# Mutating an antibody Fv against a zinc-finger domain-containing protein

The target is a zinc-finger domain-containing protein from an Acidobacteriota bacterium.

Target sequence, possibly a single domain (residues cited without a prefix): MPDPKRRKDIKEKEFLGFAKSYLSEAFPNPQRNGCPRDSELTRMAEHPNETAHASVSQHLTRCSPCFNRYMELLAELKTRKAK

Starting Fv (H: for heavy, L: for light, each chain numbered sequentially): VH: QVQLVQSGAEVKKPGSSVKVSCKASGGSISKYAISWVRQAPGQGLEWMGWIFIYFYLANYAQKFQGRVIITADESSNTAYMELNSLKSEDTAVYYCAKLFVDRDSSGRPSFAGAFDIWGQGTMVTVSS VL: DIVLTQTPLSLPVSLGDQASISCRSSQSIVDRNGDTLFHWYLQKPGQSPKLLIYKVSNRFSGVPDRFSGSGSGTDFTLKISRVEAEDLGVYFCSQATETLVTTFGAGTKLELK

Predicted starting complex, target first:
């Protein structure tokens, strides 16, 4: 059995990776129902925590393709910010 | 170890808005999914929505969609719930709660959909 | 929407009694992993709810073994083998969907006769 300390550490270190995998894979949405435009995803990535994004945010929790695109946009922004 | 500490009680007029805060201590809030749950006096629990803070993504109960906004600020280690167009029936204690991550028999993580850590609650009173 | 119906709504007991609380779901929900995301909470007077049992039968850390959960399909039960004073309060069942949309039962108040 794993060391209790090791299991606690794995759980804590793995949370973000697990949450990302969950959203990126669990909701394939093959019909692409309700998908926002790329410009809406870009706007949300640039200015999160705005009330105008509520419906886009809800869609991303149920559409893995849109979530994956959103994560690409966020990653691009983090790269620019680090410079 | 992780604690969730909420903002103080509020008294509001009908038609106004309230924004309740939930600050994490003992860890970064960006590592959590936070739900908001309310309880009217003498009543049961009612789930309002959750946010994956790292992703700035929220999912809302259908009843509250259009009136509730759940947000977070990583720099202050705080999540927020804002409820608009308040009515007397919105009088309740509002809780934030952390989503529990379980492991299956193979050691793989999974969301149980349960809440393992709760804030102390924030009383919001809406009265004429 | 999933509706959880708890019975009874009030359960008077003497200390040392066995107690049994039922919760019925309007639909059977099993996630992609075969898990049922069904849980029990205790809210003691003046406190926030606390997780007791998750995924039907798993006791959360620190929960005494006098608490047990069981059930399948749409019918779930929480049992307390010997009620102690610290067990008094309101018990809530809850169930989550795969998108983590959560529903609670109305609660069962465990109280002294």
């Amino acid at each position: 059995m794993p060391d209790p300390k090791r299991r606690k550490d794995i759980k804590e270190k793995e949370f973000l990776g697990f949450a990302k995998s969950y959203l990126s894979e669990a909701f394939p949405n093959p019909q692409r129902n309700g998908c926002p435009r790329d410009s809406e995803l870009t706007r949300m990535a640039e200015h999160p925590n705005e009330t105008a994004h509520a419906s886009v945010s809800q869609h991303l929790t149920r559409c893995s393709p849109c979530f994956n695109r959103y994560m690409e946009l966020l990653a691009e922004l983090k790269t620019r910010k680090a410079k | 170890q992780v604690q969730l500490v909420q903002s103080g009680a509020e008294v509001k007029k009908p038609g106004s808005s309230v924004k309740v805060s939930c600050k994490a201590s003992g860890g970064s809030i960006s590592k959590y999914a936070i739900s908001w749950v309310r309880q009217a006096p003498g009543q049961g629990l009612e789930w309002m929505g959750w946010i994956f803070i790292y992703f700035y993504l929220a999912n809302y109960a259908q009843k509250f969609q259009g009136r509730v906004i759940i947000t977070a600020d990583e720099s202050s280690n705080t999540a927020y719930m804002e409820l608009n167009s308040l009515k007397s029936e919105d009088t309740a204690v509002y809780y934030c709660a952390k989503l529990f991550v379980d492991r299956d028999s193979s050691g793989r993580p999974s969301f149980a959909g349960a809440f393992d850590i709760w804030g102390q609650g924030t009383m919001v009173t809406v009265s004429s | 929407d999933i509706v959880l119906t708890q019975t009874p709504l009030s359960l008077p007991v003497s200390l040392g009694d066995q107690a049994s609380i039922s919760c019925r779901s309007s639909q059977s929900i099993v996630d992609r992993n075969g898990d049922t995301l069904f849980h029990w909470y205790l809210q003691k007077p003046g406190q926030s709810p606390k997780l007791l049992i998750y995924k039907v039968s798993n006791r959360f850390s620190g929960v005494p073994d006098r608490f047990s959960g069981s059930g399948s399909g749409t019918d779930f039960t929480l049992k307390i083998s010997r009620v102690e004073a610290e067990d008094l309060g309101v018990y809530f069942c809850s169930q989550a969907t795969e998108t983590l949309v959560t529903t609670f039962g109305a609660g069962t108040k465990l109280e002294l006769k």

All structures and outcomes here come from computed predictions, not from measurements of binding.

## H:K31A + H:Y32W

H:K31 and H:Y32, in CDR-H1, only graze F15. What happens when the first shrinks and the second grows?

The pair is predicted to improve binding, and this candidate replaces the starting design as the reference. H:W32 rests against E12, while H:A31 lies near E12 and L16. In CDR-H3, H:K98 gains a salt bridge to E12, H:L99 meets F15 and H:V101 meets K11. Together, the mutations may seat both loops more closely on this helix.

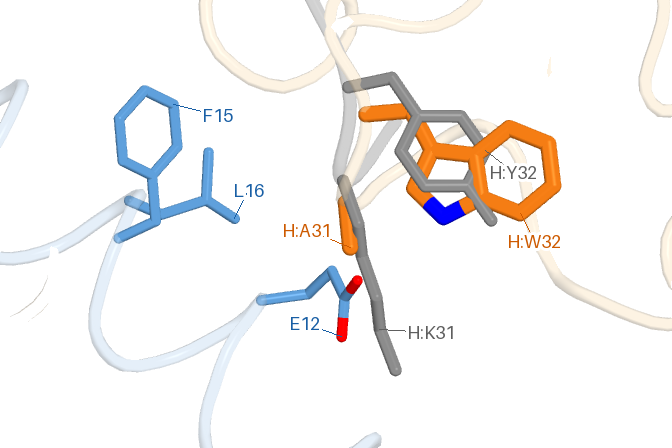
H:K31A + H:Y32W, with old side chains in gray, new ones in orange and target residues E12, F15 and L16 in blue. Throughout, dashed lines are the polar contacts of just the one model drawn; the text counts only contacts that most of the models share.

## H:F55L + H:R103W

H:F55 in CDR-H2 contacts L16, A19, K20, F67 and M71, while H:R103 in CDR-H3 touches K11 and forms a salt bridge with E14. Can leucine and tryptophan take their places?

This candidate is expected to be a weaker binder than the reference. H:L55 loses L16, A19 and K20, and H:W103 moves to R6, R7 and K8. Either the reduced packing or the missing charge pair could be responsible.

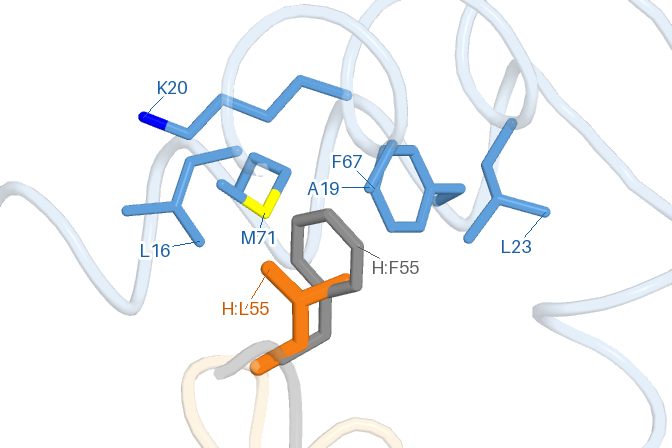
H:F55L among target residues L16, A19, K20, L23, F67 and M71.

## H:F55L + H:S110D

What if the same mutation of the well-packed H:F55 comes with aspartate at H:S110, a CDR-H3 residue that brushes F15?

The combination is predicted to impair binding. H:L55 retains L16 but gives up A19 and K20, and H:D110 hardly reaches F18. Leucine probably spans the space between the target's helices less fully than a ring does.

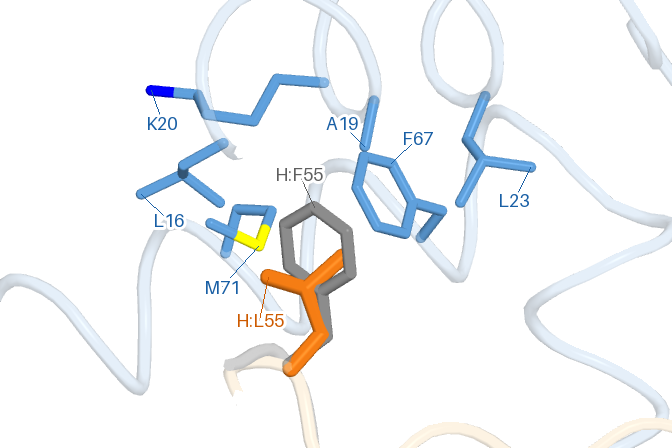
H:F55L beside target residues L16, A19, K20, F67 and M71.

## H:S106F + H:F111Y

In CDR-H3, H:S106 has no lasting target contact, whereas H:F111 sits against F15, F18 and Y22. What do an added ring and an added hydroxyl do?

By the model, they make the Fv less likely to bind. H:F106 finds no partner, and H:Y111 loses Y22. The hydroxyl may suit this aromatic patch poorly, or an unused hydrophobic ring may carry its own cost.

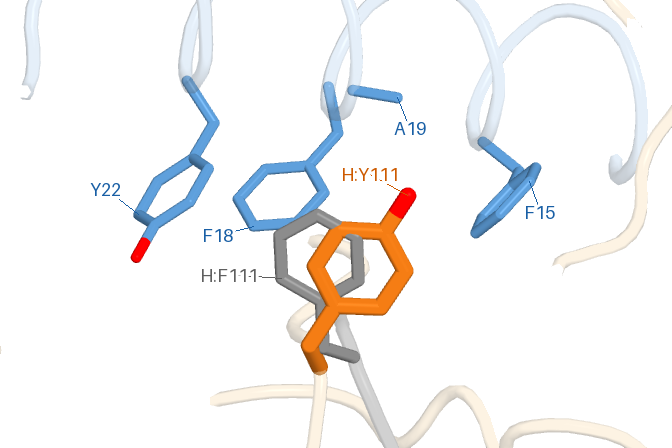
H:F111Y with target residues F15, F18, A19 and Y22.

## H:F55V + L:R32S

H:F55 reaches from L16 across to F67 and M71, and L:R32 in CDR-L1 skims Y22 and A26. How do shorter side chains fare?

They are predicted to destabilize the complex severely. H:V55 keeps the backbone hydrogen bond to Y70 but packs only against M71, and L:S32 makes no lasting contact. The backbone bond apparently cannot make up for the lost side-chain contacts.

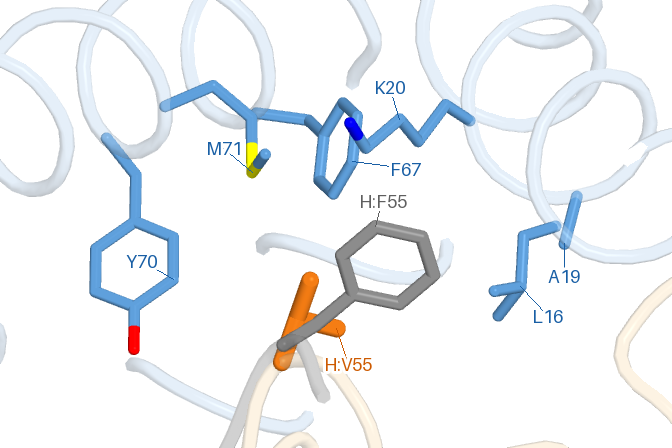
H:F55V with target residues L16, A19, K20, F67, Y70 and M71.

## H:W32F + H:F55L

H:W32 leans on E12, and the partners of H:F55 include L16 and A19. What follows if both become smaller but stay hydrophobic?

A weaker binder is expected. H:F32 leaves E12 and merely grazes F15, while H:L55 loses L16 and A19. Size seems to matter as well as hydrophobicity, though the two effects cannot be separated.

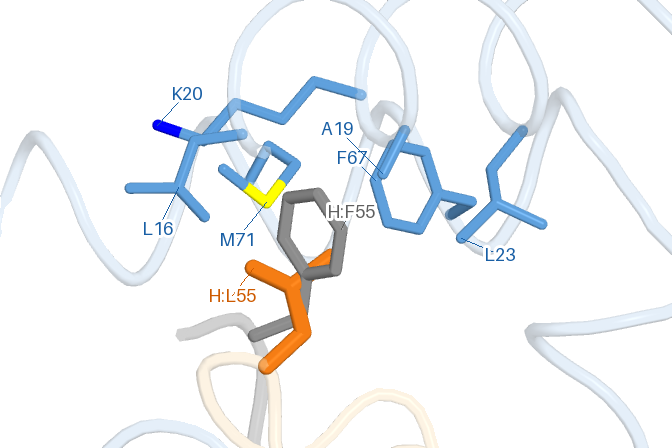
H:F55L near target residues L16, A19, K20, F67 and M71.

## H:A58Q + H:R103Y

H:A58 in CDR-H2 hydrogen-bonds to S57 through its backbone, and H:R103 pairs with E14. What do glutamine and tyrosine offer?

These mutations are predicted to diminish binding. H:Q58 adds a hydrogen bond to S57 and a backbone bond to the target's Q58, but H:Y103 only brushes K11 and F15. Losing the E14 salt bridge may outweigh the new bonds.

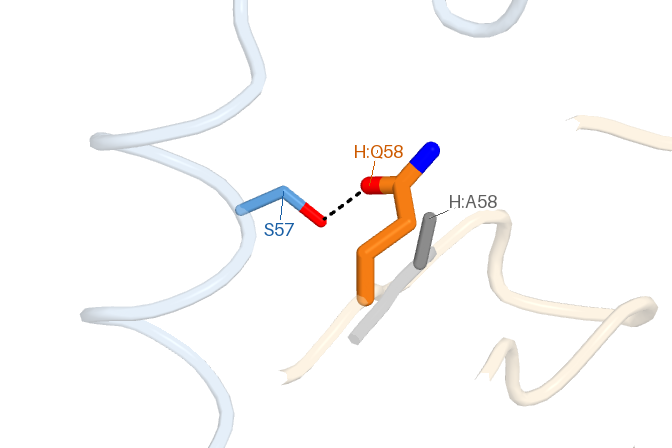
H:A58Q next to target residue S57.

## H:Y56W + H:R103S

H:Y56 in CDR-H2 lies on P48, while H:R103 engages K11 and E14. What comes of enlarging one and shortening the other?

The model rates this candidate as less likely to bind. H:W56 holds P48 and adds L74, but H:S103 loses E14 and scarcely touches K11. With other contacts unchanged, removal of the long, positive arginine is a plausible cause.

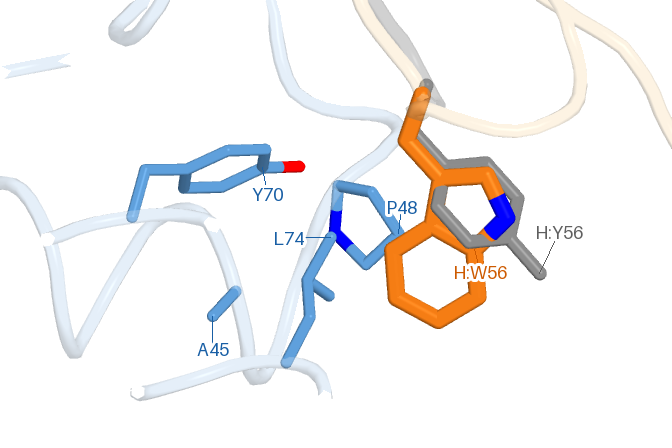
H:Y56W with target residues A45, P48, Y70 and L74.

## H:Y54F + H:L57N

In CDR-H2, H:Y54 touches L16, and H:L57 nestles among S57, L60, T61 and F67. What if the first loses its hydroxyl and the second turns polar?

The result is expected to be a much weaker binder. H:F54 still touches L16, but H:N57 retains only L60. An amide is probably a poor match for this largely nonpolar pocket.

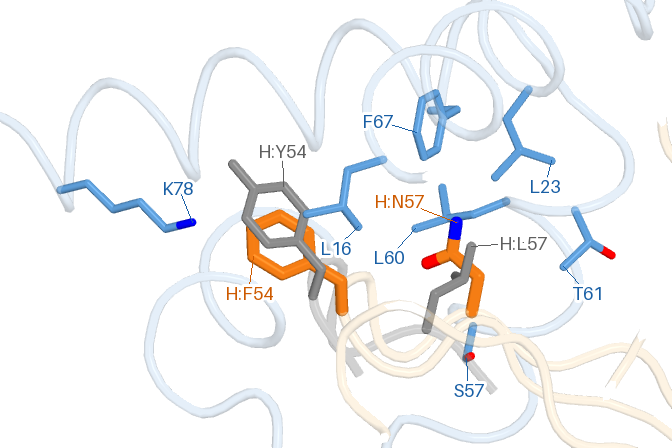
H:Y54F + H:L57N with target residues L16, S57, L60, T61, F67 and K78.

## H:L57F + L:E98R

H:L57 occupies the pocket by L60 and F67, and L:E98 in CDR-L3 hydrogen-bonds to Y22. How does the complex respond to a ring and a charge reversal?

Together they are predicted to impair binding sharply. H:F57 trades S57 for L23, and L:R98 bonds with Y22 and the backbone of A26. The Fv shifts, and H:N59 and H:Y60 lose their hydrogen bonds to Q58. Either mutation could be pulling it out of register.

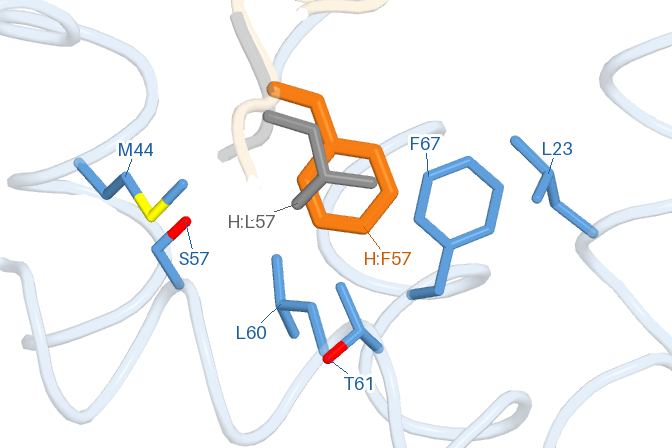
H:L57F among target residues L23, M44, S57, L60, T61 and F67.

## H:Y56R + H:S110K

H:Y56 covers P48, and H:S110 sits at the edge of F15. What does positive charge do at these positions?

The pair is predicted to destabilize the complex. H:R56 only skims M44, P48 and S57, as H:K110 does F18. Neither forms a salt bridge, so the ring's packing appears to be given up for little return.

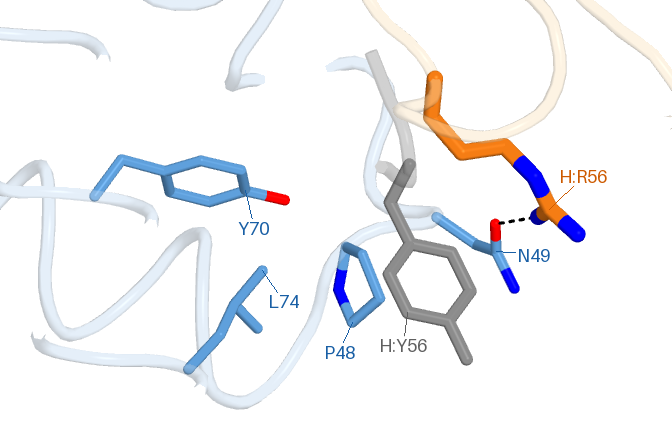
H:Y56R with target residues P48, N49, Y70 and L74.

## H:A33I + H:F55W

H:A33 in CDR-H1 has no regular partner, while H:F55 contacts L16, A19, K20, F67 and M71. What happens when both grow?

This candidate is expected to be a stronger binder and becomes the reference. H:W55 keeps those contacts and adds L23, while H:I33 lightly touches F15. The larger ring probably fills the space between the helices better, although isoleucine may contribute. The salt bridge from H:K98 to E12 disappears, suggesting that it is dispensable.

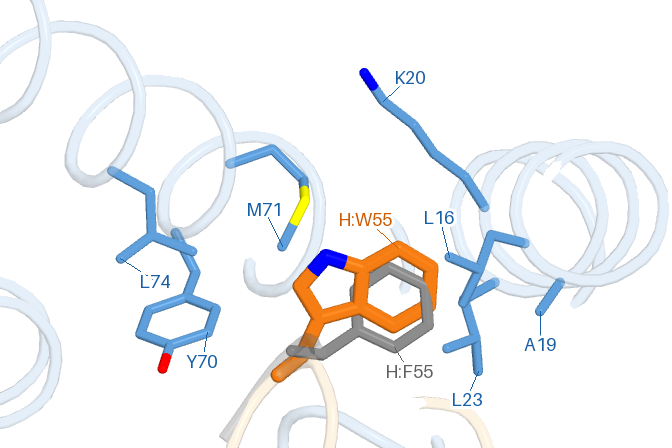
H:F55W among target residues L16, A19, K20, L23, Y70 and M71.

## H:A31V + H:W55V

H:A31 now meets E12 and L16, and H:W55 stretches from L16 and L23 to F67 and M71. Does valine suit both?

The double valine is predicted to diminish binding. H:V31 has the same partners as alanine, but H:V55 keeps only M71 and its backbone bond to Y70. The vacated space is the likelier explanation.

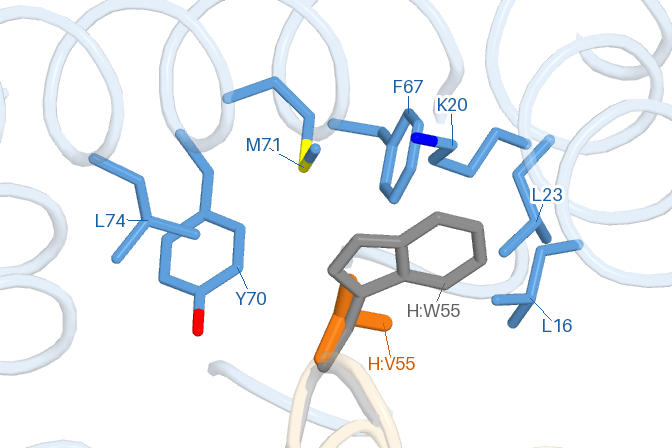
H:W55V with target residues L16, K20, L23, F67, Y70 and M71.

## H:Y54Q + H:W55R

H:Y54 rests on L16, beside the broad hydrophobic footprint of H:W55. Can flexible polar side chains stand in for these rings?

By the model, this Fv is far less likely to bind. H:Q54 still reaches L16, but H:R55 retains only M71 and the Y70 backbone bond. Arginine probably brings charge where a flat, nonpolar surface fits best.

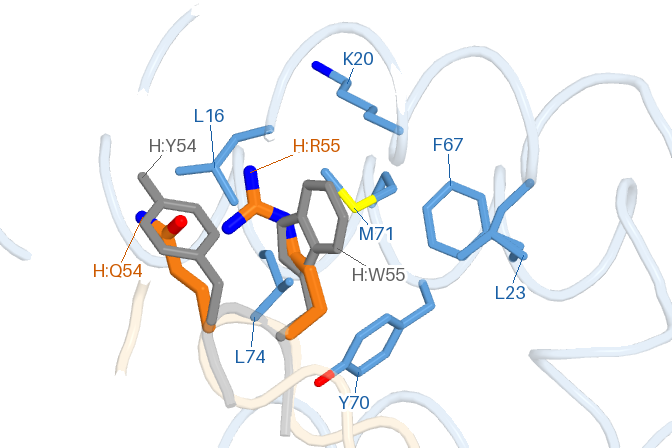
H:Y54Q + H:W55R with target residues L16, K20, L23, F67, Y70 and M71.

## H:Y54E + L:T99L

H:Y54 contacts L16, and L:T99 in CDR-L3 contacts F27. What changes with glutamate and leucine?

The mutations are predicted to boost binding, and both carry forward into the reference. H:E54 keeps L16 and forms a salt bridge with K78, while L:L99 stays on F27. The Fv shifts, bringing H:W32 against E12 and H:I33 against F15. The charge pair, a more hydrophobic partner for F27 and the new seating could each help.

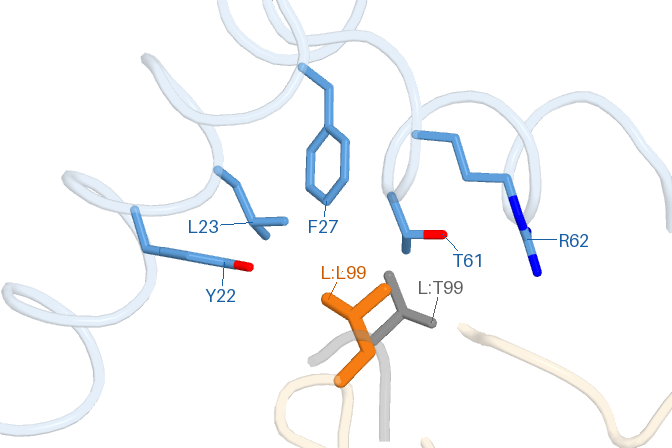
L:T99L with target residues Y22, L23, F27, T61 and R62.

## H:A31E + H:L57I

H:A31 now lies against E12 and K13, and H:L57 against S57, L60, T61 and F67. What do an acid and an isomer of leucine bring?

Predicted binding is essentially unchanged, so the reference stays. H:E31 turns to L16, while H:I57 keeps L60 and F67 and exchanges S57 and T61 for Y70. The pocket seems to tolerate an aliphatic side chain of similar size.

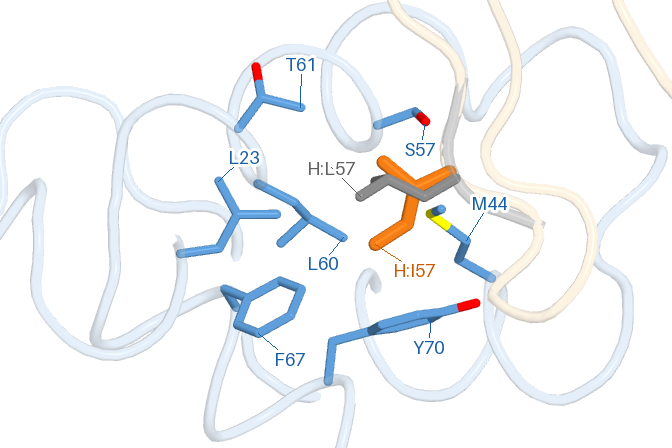
H:L57I among target residues S57, L60, T61, F67 and Y70.

## H:L57R + H:V101F

H:L57 sits by L60 and F67, while H:V101 touches K11, E12 and F15 and bonds to K11 through its backbone. How do bulkier residues fare?

They are predicted to destabilize the complex greatly. H:R57 bonds to the backbone of S57 and touches L60 and Y70, but loses T61 and F67. H:F101 lets go of K11. Charge in the pocket and the lost backbone bond may both be costly.

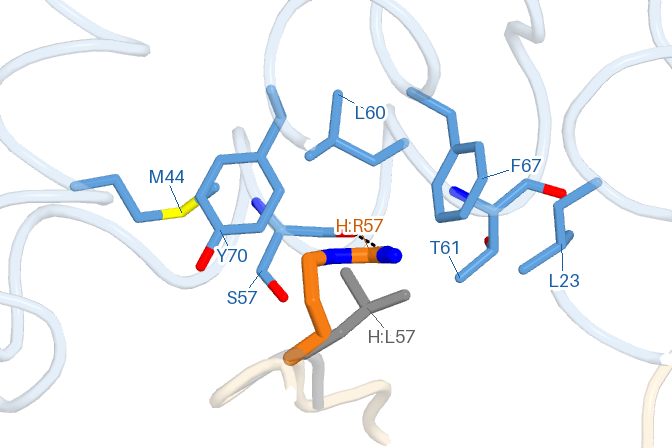
H:L57R with target residues S57, L60, T61, F67 and Y70.

## H:W55M + L:E98I

H:W55 contacts L16, A19, K20, F67 and M71, whereas L:E98 now just grazes Y22. What do methionine and isoleucine do here?

This candidate is expected to be a weaker binder. L:I98 settles on Y22 and H:E54 gains a salt bridge to K20, but H:M55 loses L16 and A19. A slender chain probably cannot cover what the ring does.

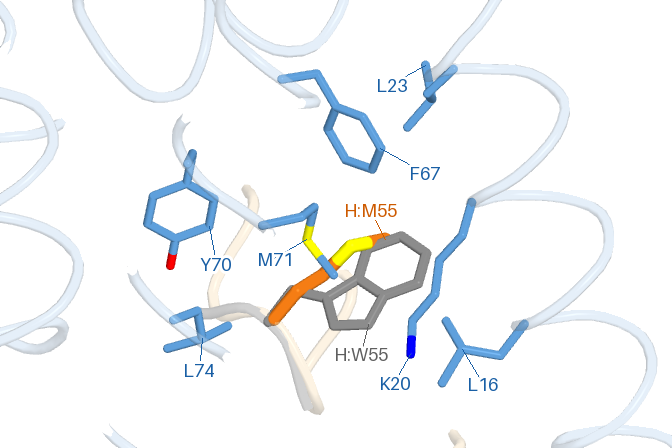
H:W55M with target residues L16, K20, L23, F67, Y70 and M71.

## H:K31A + H:Y32W + H:A33I + H:Y54E + H:F55W + L:T99L

Which candidate is best overall?

The last reference, carrying these mutations, is expected to be a much stronger binder than the starting Fv, and its interface is modelled with confidence.

Its sequence: VH: QVQLVQSGAEVKKPGSSVKVSCKASGGSISAWIISWVRQAPGQGLEWMGWIFIEWYLANYAQKFQGRVIITADESSNTAYMELNSLKSEDTAVYYCAKLFVDRDSSGRPSFAGAFDIWGQGTMVTVSS VL: DIVLTQTPLSLPVSLGDQASISCRSSQSIVDRNGDTLFHWYLQKPGQSPKLLIYKVSNRFSGVPDRFSGSGSGTDFTLKISRVEAEDLGVYFCSQATELLVTTFGAGTKLELK

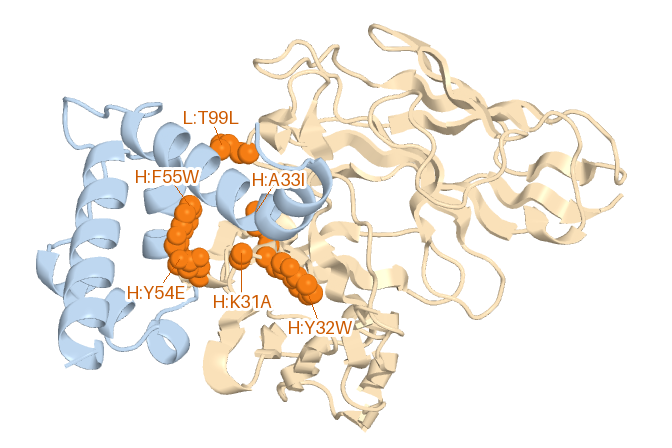
The whole final complex, with the target pale blue, the binder pale orange and side chains that differ from the start as orange spheres.

What does this target want from a binder?

Because the mutations come in pairs, preferences at single positions are inferences. The predictions favor a hydrophobic core in CDR-H2: a large aromatic at H:55, preferably tryptophan, spanning L16, A19, K20, F67 and M71, and leucine or isoleucine at H:57 against L60 and F67.

Around that core, they favor H:W32 on E12, H:I33 and H:V101 on F15, H:F111 on F15 and F18, a ring at H:56 on P48, and L:L99 on F27. Charge appears useful where it has a partner, as H:E54 has in K78 and H:R103 has in E14.

The predictions disfavor non-aromatic residues at H:55, polar, charged or aromatic residues at H:57, and replacing H:R103. In these models, new contacts elsewhere do not make up for a poorly filled core.